# Mutating an antibody against a HicB family antitoxin

The target is a type II toxin-antitoxin system HicB family antitoxin from Cyanophyceae.

Target sequence: MLNYKGYTGQLNIDIEAGLIFGRVLGIRDVVTFKGDTVVEAKQAFQDSVDDYLEFCQELGQEPD

Starting antibody Fv: VH: QVQLQQSGAEVKKPGESLKISCKGSGYSFADSIIGWVRQMPGKGLEWMGIINPGNSFTRYSPSFQGQVTISADKSISTAYMQWSSLKASDTAMYYCARLNQLEVIIYYYGRGYAFDIWGQGTMVTVSS VL: DIQMTQSPSTLSASVGDRVTITCRASQSIYLALAWYQQKPGKAPKLLIYQASTLYSGVPSRFSGSESGTEFTLTISSLQPDDFATYYCQQLRRSPWTFGQGTKLEIK

This is the structural model for those sequences.
């Protein structure tokens, strides 16, 4: 479980594809991320949260 | 069936005011952003701005800020665009469209948004 | 503002041809790119969102791809119904700009 700016990211491993993927929990929007390493997946998670918050501002929507 | 129904074509003179409408049906109108797009005769598509009908938040393209007013009345599932004083250069087709978050298969940052349902368009002609 | 440069402006092709249309963003938009089809006198229709995901009901001969800031719409075997004007749109940052359009004409 990853944490960033009050959001939680769940990590999963796709052994067949050889990658790490995940989704941000507890929000209505579908926000996902991936990486080839744990470090890359963590950075992608943080980038996805930042992008989600920025887009909420663009639309005048309250983030979950 | 999800639909956006726009008001009929308008023929106006310079200096007149105009309000055109975009009525949504078949979905929860207040839960989805409505965007407005201009297409001048023979030209491409231009994003004009959006409204969140649930809270009346608006965002305009800088090219259209102060030129038009976007509004909505969620009680009747309708968005509007208004001009206080039309110019000949306002002659164009005006579309409304629903911004929707579509299913994302494998990518980060949740930007599966697109304009998935469009109104039929309202032709506005401004001439002396 | 993010500019979307679409090419070519006009493309002539025959039924059965493979065609490609390109949009280039002036800065990174990640995957926030949609493709639309518009026929004369009709509203645009969504084809592809998030650069490469096919919208429900769109024929599988349409596909999208991305490399950096360059985005490509491909029609693998052109059908008569595909003669139209195509637009890309970025939805990364407002204003959510469209490309100039590519008119696909019958040869």
């Amino acid at each position: 479980m990853l944490n960033y700016k009050g959001y939680t990211g769940q990590l999963n491993i796709d052994i067949e594809a050889g990658l790490i993927f995940g989704r941000v929990l507890g929000i209505r929007d579908v926000v996902t991320f991936k990486g080839d390493t744990v470090v890359e997946a963590k950075q992608a998670f943080q980038d996805s949260v930042d992008d989600y918050l920025e887009f909420c501002q663009e639309l005048g929507q309250e983030p979950d | 069936q999800v639909q956006l129904q726009q008001s009929g074509a308008e023929v106006k003179k310079p200096g007149e005011s105009l309000k055109i409408s975009c009525k949504g049906s078949g979905y929860s109108f207040a839960d989805s952003i409505i965007g407005w797009v201009r297409q001048m005769p023979g030209k491409g598509l231009e994003w004009m701005g959006i409204i969140n009908p649930g809270n009346s938040f608006t965002r305009y393209s800088p090219s259209f800020q102060g030129q038009v007013t976007i509004s909505a009345d969620k009680s009747i599932s309708t968005a509007y665009m208004q001009w206080s004083s039309l110019k000949a250069s306002d002659t164009a087709m005006y579309y409304c469209a629903r911004l929707n978050q579509l299913e994302v298969i494998i990518y980060y940052y949740g930007r599966g948004y697109a304009f998935d349902i469009w109104g039929q368009g309202t032709m506005v002609t401004v001439s002396s | 503002d993010i500019q979307m440069t679409q090419s070519p402006s006009t493309l002539s092709a025959s039924v059965g041809d493979r065609v490609t249309i390109t949009c280039r963003a002036s800065q990174s938009i990640y995957l926030a790119l949609a493709w639309y089809q518009q026929k004369p006198g009709k509203a645009p229709k969504l084809l592809i969102y998030q650069a490469s995901t096919l919208y429900s009901g769109v024929p599988s001969r349409f596909s999208g791809s991305e490399s950096g800031t360059e985005f490509t719409l491909t029609i693998s075997s052109l059908q008569p119904d595909d003669f139209a004007t195509y637009y890309c749109q970025q939805l990364r940052r407002s204003p959510w700009t469209f490309g100039q359009g590519t008119k696909l004409e019958i040869k």

The site combines a target strand around Thr32, the loop before it, and a helix bearing acidic Asp51, Glu54 and Glu58 beside hydrophobic Phe55 and Leu59. Antibody residues are labelled heavy or light and numbered sequentially along each chain; unlabelled residues belong to the target.

All structures and outcomes here are model predictions, untested by experiment. Each mutant is compared with the parent sequence, meaning the best design so far.

## 1. Heavy 57 and 113, light 91

Heavy Phe57 lies against Glu58, Leu59 and Gly60. Heavy Tyr113 hydrogen-bonds to Asp29 and touches Phe55 and Leu59, while light Leu91 grazes Phe55. What happens on changing heavy phenylalanine 57 to asparagine, heavy tyrosine 113 to lysine and light leucine 91 to aspartate?

Prediction: Computed binding goes down, and the parent sequence stays. The mutant cannot be placed reliably on the target. Making three groups near a hydrophobic patch more polar is a plausible cause.

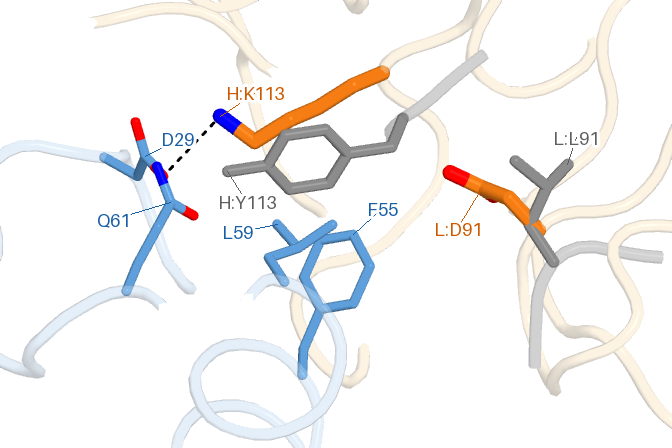
Heavy tyrosine 113 to lysine and light leucine 91 to aspartate, with old side chains gray, new ones orange, and target Asp29, Phe55, Leu59 and Gln61 blue. These views use one predicted model apiece and draw its polar contacts as dashes; the text goes by what most predictions agree on, which may be fewer bonds.

## 2. Heavy 109

Heavy Tyr109 pairs its backbone with Thr32 and rests against Ser48 and Asp51. What does mutating heavy tyrosine 109 to leucine do?

Prediction: Predicted binding is essentially unchanged, and the mutation is not kept. Leucine meets Asp47 and Asp51, while the backbone pairing disappears and heavy Tyr113 leaves Leu59. The aromatic ring seems dispensable.

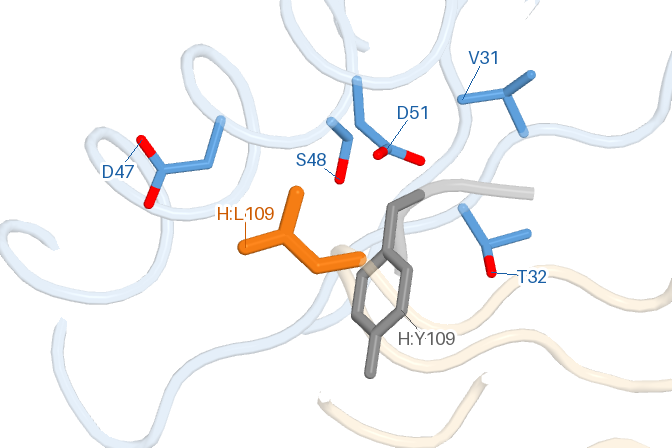
Heavy tyrosine 109 to leucine, with target Thr32, Asp47, Ser48 and Asp51.

## 3. Light 91

Light Leu91 only brushes Phe55. Does changing light leucine 91 to methionine matter?

Prediction: The swap is predicted to be harmless, but is not adopted. Methionine is just as marginal a contact, which probably explains why either hydrophobic residue serves.

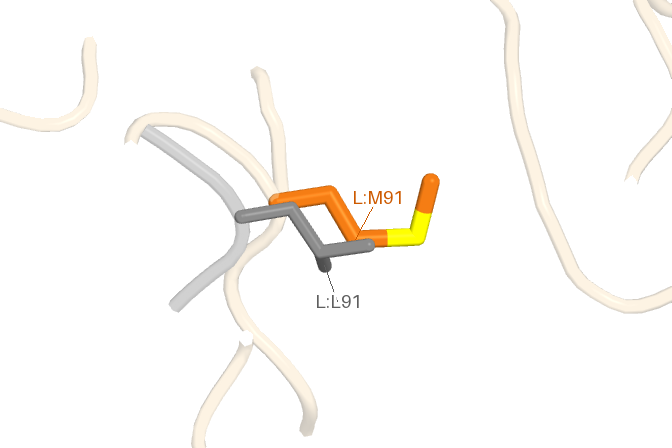
Light leucine 91 to methionine, with no target residue close enough to draw.

## 4. Heavy 109

How does heavy tyrosine 109 to asparagine fare, given the tyrosine's contacts with Thr32, Ser48 and Asp51?

Prediction: Computed binding holds about level, so the parent sequence stays. Asparagine only skims the strand and helix. Heavy Arg59 gains a salt bridge to Glu58, perhaps offsetting packing lost here and at heavy Phe57 and heavy Tyr113.

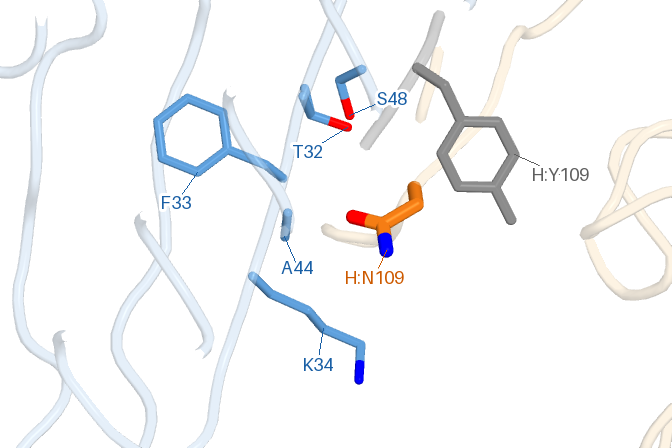
Heavy tyrosine 109 to asparagine near target Thr32, Lys34 and Ser48, with the old binder laid onto the new pose.

## 5. Heavy 99

Heavy Leu99 sits against Leu59. What follows from mutating heavy leucine 99 to asparagine?

Prediction: Predicted affinity decreases, and leucine stays. Asparagine hardly reaches Leu59, and heavy Ile50, heavy Phe57 and heavy Gln101 also lose packing. A polar amide is probably a poor partner for the target's hydrocarbon side chain.

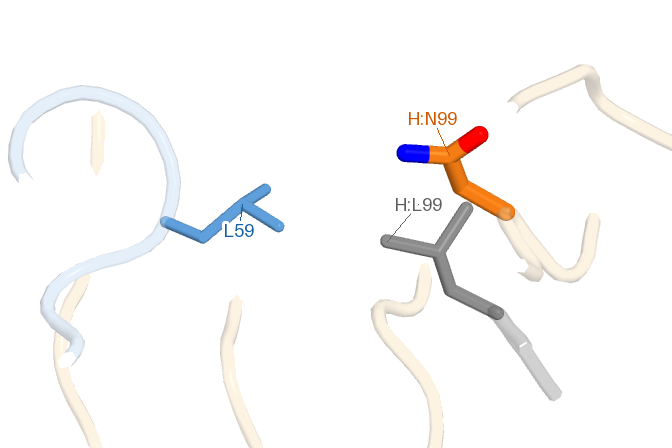
Heavy leucine 99 to asparagine, beside target Leu59.

## 6. Heavy 104, light 94

Heavy Val104 grazes Thr32, and the backbone of light Ser94 hydrogen-bonds to Glu58. What about heavy valine 104 to leucine with light serine 94 to lysine?

Prediction: This mutant is predicted to bind more weakly and is dropped. The leucine reaches Asp29, Tyr52 and Phe55, and the lysine forms salt bridges with Glu54 and Glu58. However, the antibody shifts: heavy Ile33 and heavy Ile50 leave Leu59, and heavy Asn55 loses its bond to Gly60. Those losses may outweigh the attractive new contacts.

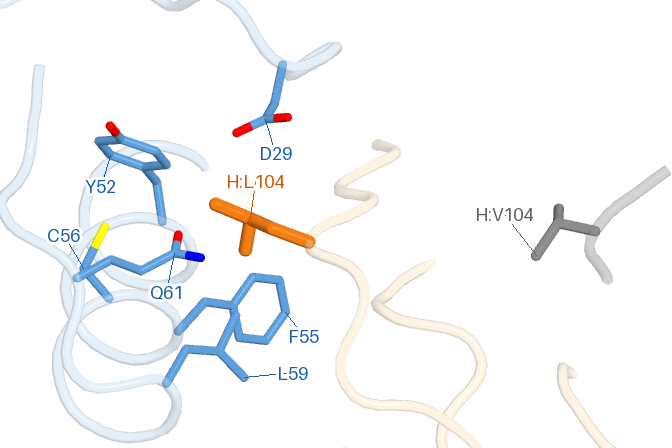
Heavy valine 104 to leucine near target Asp29, Tyr52 and Phe55, with the old binder overlaid on the new pose.

## 7. Heavy 52, 109 and 111

Heavy Asn52 skims Leu59 through Gln61, heavy Tyr109 contacts Thr32, Ser48 and Asp51, and heavy Arg111 salt-bridges Asp51 while leaning on Phe55. What comes of heavy asparagine 52 to phenylalanine, heavy tyrosine 109 to phenylalanine and heavy arginine 111 to lysine?

Prediction: The combination is predicted to be harmful and is discarded. No dependable pose emerges, so contacts cannot explain the result.

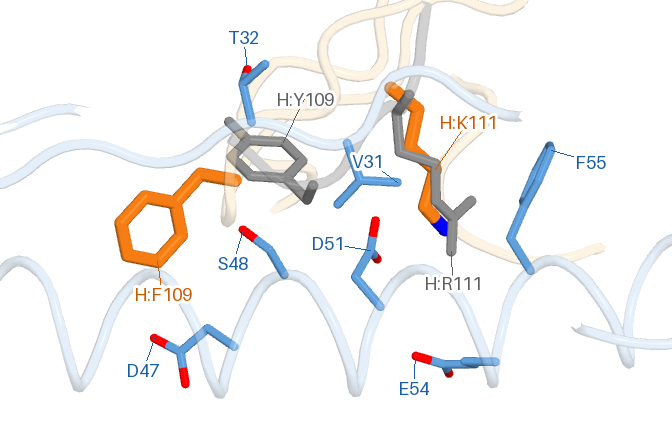
Heavy tyrosine 109 to phenylalanine and heavy arginine 111 to lysine near target Thr32, Asp51 and Phe55, with the mutant laid onto the earlier pose.

## 8. Heavy 104 and 107

Heavy Val104 brushes Thr32, and heavy Tyr107 brushes Thr32 and Lys34. What is the effect of heavy valine 104 to isoleucine plus heavy tyrosine 107 to tryptophan?

Prediction: Predicted affinity stays about the same, and neither is kept. Tryptophan lies against Thr32 and Lys34, while the new isoleucine and heavy Ile106 pair backbones with Val30. These added contacts bring no evident benefit.

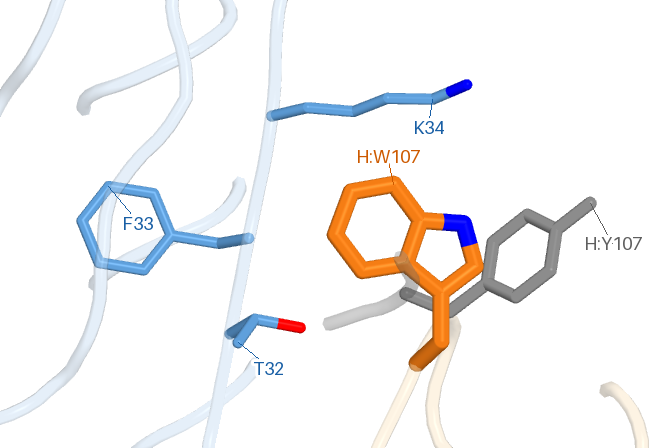
Heavy tyrosine 107 to tryptophan, with target Thr32, Phe33 and Lys34.

## 9. Heavy 59

Heavy Arg59 rests on Glu58 and hydrogen-bonds to its backbone. How does heavy arginine 59 to serine compare?

Prediction: Computed binding is roughly unchanged, and arginine stays. Serine scarcely reaches Glu58, suggesting that the arginine's contacts are not essential in this parent sequence.

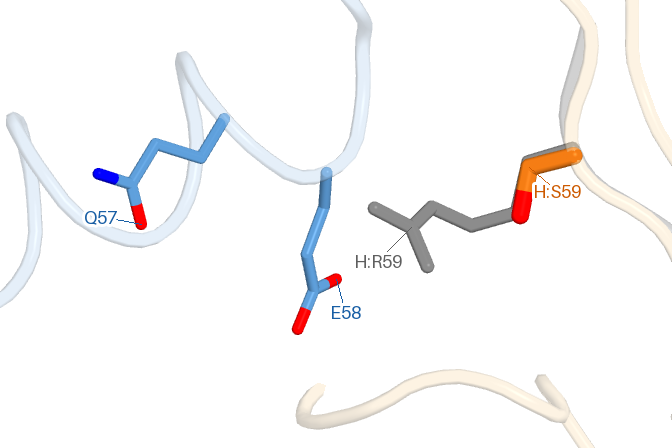
Heavy arginine 59 to serine, with target Gln57 and Glu58.

## 10. Heavy 55 and 109

Heavy Asn55 bonds to the Gly60 backbone, and heavy Tyr109 contacts Thr32, Ser48 and Asp51. What happens with heavy asparagine 55 to histidine and heavy tyrosine 109 to serine?

Prediction: Predicted binding is improved, and both enter the parent sequence. Histidine meets Gln61, and serine hydrogen-bonds to the Lys34 backbone. Heavy Asn52 gains a bond to Gln61, heavy Arg59 a salt bridge to Glu58, and heavy Val104 packing against Thr32, although heavy Ile50 and heavy Leu99 leave Leu59. The small serine may let the loop settle along the strand, but either mutation could be responsible.

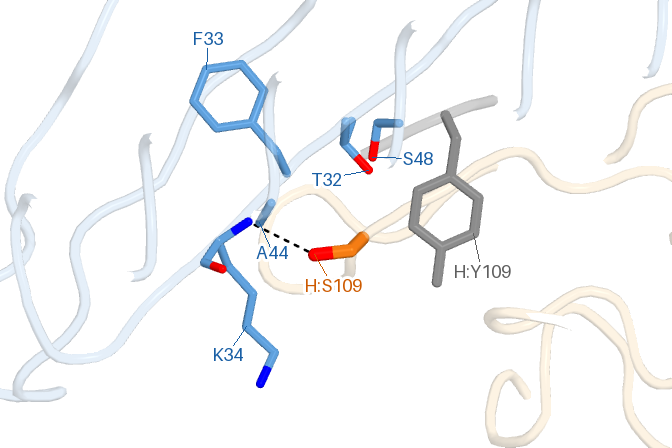
Heavy tyrosine 109 to serine near target Thr32, Phe33 and Lys34, with the old binder superimposed on the new pose.

## 11. Heavy 106

Heavy Ile106 lies against Phe21. What does heavy isoleucine 106 to glutamate do?

Prediction: Predicted affinity increases, and glutamate is carried forward. It still touches Phe21 and adds a salt bridge to Arg23, while light Tyr30 gains a bond to the Ser48 backbone. Its methylene groups likely preserve the packing as its charged tip reaches the arginine.

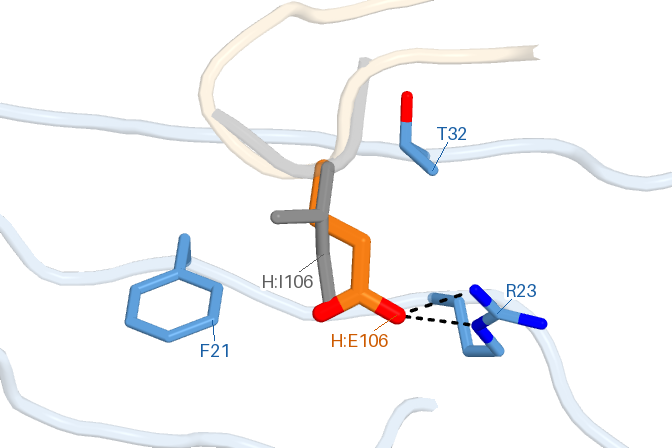
Heavy isoleucine 106 to glutamate, with target Phe21, Arg23 and Thr32.

## 12. Heavy 52, 55 and 101

Heavy Asn52 bonds to Gln61 and the Leu59 backbone, and heavy His55 touches Gln61. Heavy Gln101 lies along Asp29 and Val30, bonding to the latter's backbone. What follows from heavy asparagine 52 to tyrosine, heavy histidine 55 to lysine and heavy glutamine 101 to asparagine?

Prediction: Computed binding goes down sharply, and the mutant is rejected. Tyrosine touches Gln61 without the hydrogen bonds, lysine finds no stable partner, and the shorter asparagine hardly reaches the target loop. Losing polar anchors in separate places probably contributes.

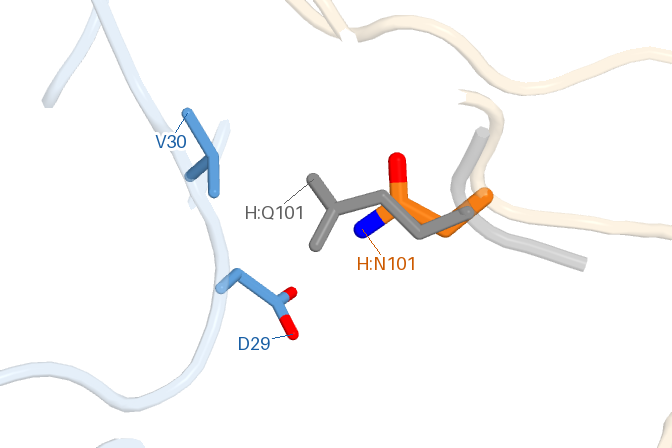
Heavy glutamine 101 to asparagine, with target Asp29 and Val30.

## 13. Heavy 101, 109 and 110

Heavy Gln101, heavy Ser109 and heavy Gly110 hydrogen-bond to the backbones of Val30, Lys34 and Thr32, respectively. What about heavy glutamine 101 to arginine, heavy serine 109 to tyrosine and heavy glycine 110 to phenylalanine?

Prediction: Predicted binding is greatly reduced, so none is kept. Arginine salt-bridges Asp29, tyrosine lies against the helix and phenylalanine grazes Asp51. Those backbone bonds vanish, and heavy Glu106 loses Phe21 and Arg23. The added bulk may pry the loop from the strand.

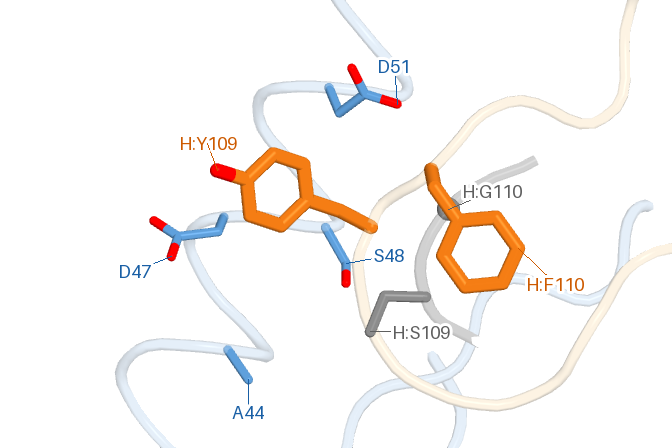
Heavy serine 109 to tyrosine and heavy glycine 110 to phenylalanine near target Asp47, Ser48 and Asp51, with the old binder laid onto the new pose.

## 14. Heavy 105

Heavy Ile105 makes only glancing contact with Thr32. Does heavy isoleucine 105 to serine matter?

Prediction: The mutation is predicted to be helpful and joins the parent sequence. Serine is equally peripheral, but the heavy Gly110 backbone gains a further bond to Thr32. The benefit may be indirect, through loop shape.

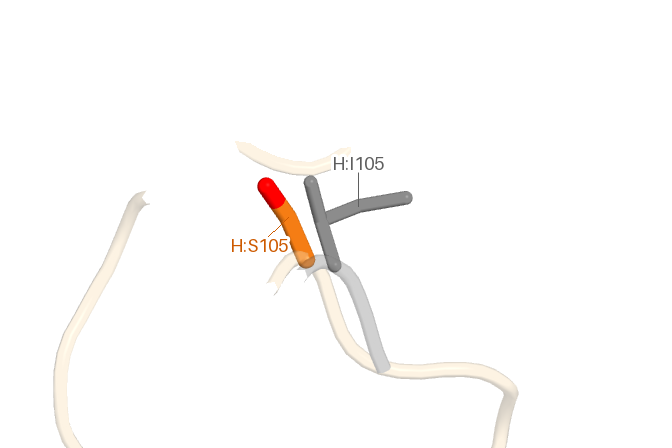
Heavy isoleucine 105 to serine, with no target residue near enough to show.

## 15. Heavy 59, light 92

Heavy Arg59 bonds to the Gln57 and Glu58 backbones and salt-bridges Glu58, while light Arg92 pairs with Asp51 and Glu54. How do heavy arginine 59 to threonine and light arginine 92 to leucine fare together?

Prediction: Predicted affinity decreases steeply, and both arginines stay. Threonine only grazes Glu58, and leucine Asp51. Removing positive charges facing the acidic helix is the likely cause. The earlier tolerance of serine at heavy 59 points toward light Arg92, though that parent sequence differs.

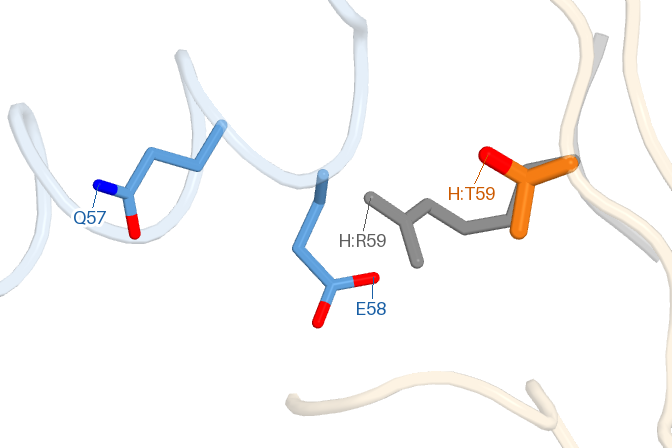
Heavy arginine 59 to threonine, with target Gln57 and Glu58.

## 16. Heavy 105 and 108, light 94

Heavy Ser105 skims Thr32, the heavy Tyr108 backbone bonds to Thr32, and light Ser94 bonds to Glu58 through backbone and side chain. What comes of heavy serine 105 to aspartate, heavy tyrosine 108 to isoleucine and light serine 94 to alanine?

Prediction: The mutant is predicted to bind more tightly, and all three are kept. Aspartate remains peripheral, and isoleucine and alanine retain the backbone bonds, while the side-chain bond to Glu58 goes. These contacts do not explain the gain.

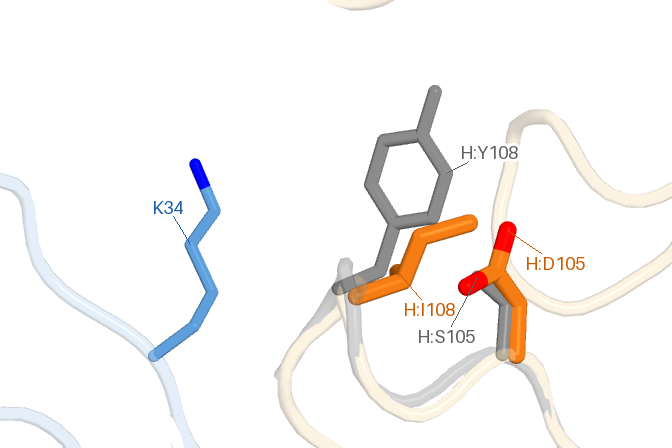
Heavy tyrosine 108 to isoleucine and heavy serine 105 to aspartate, with target Lys34.

## What does this target want from a binder?

Mutant 16 is the best design overall, with a confidently modelled interface and predicted binding much improved over the start. It carries heavy His55, Asp105, Glu106, Ile108 and Ser109, plus light Ala94.

Final sequence: VH: QVQLQQSGAEVKKPGESLKISCKGSGYSFADSIIGWVRQMPGKGLEWMGIINPGHSFTRYSPSFQGQVTISADKSISTAYMQWSSLKASDTAMYYCARLNQLEVDEYISGRGYAFDIWGQGTMVTVSS VL: DIQMTQSPSTLSASVGDRVTITCRASQSIYLALAWYQQKPGKAPKLLIYQASTLYSGVPSRFSGSESGTEFTLTISSLQPDDFATYYCQQLRRAPWTFGQGTKLEIK

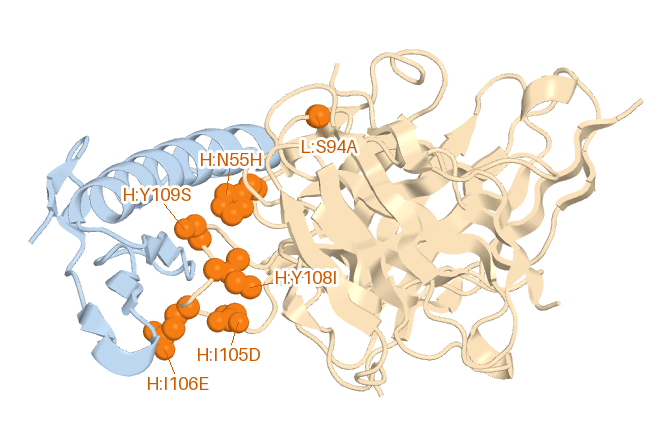
The final complex, with the target pale blue, the binder pale orange and side chains that differ from the start as orange spheres.

The predictions favor positive charge facing the acidic helix, supplied by heavy Arg111, light Arg92 and light Arg93. They also favor hydrophobic or aromatic cover for Phe55 and Leu59, from heavy Ile33, heavy Phe57, heavy Tyr113 and light Trp96.

Along the strand and preceding loop, they favor hydrogen bonds to the target's backbone, using the reach of heavy Gln101 and the small heavy Ser109 and heavy Gly110. Heavy 105 suits a small polar residue and heavy 106 a glutamate, although its Arg23 salt bridge is not seen in the final model. Heavy Asn52 and heavy His55 hold Gln61, while heavy Tyr107 and light Tyr30 combine packing with hydrogen bonds.

The modelled results argue against making the Leu59 contacts polar, stripping arginines from opposite the helix, crowding the strand-binding loop, or gaining a salt bridge at the expense of established packing and backbone bonds.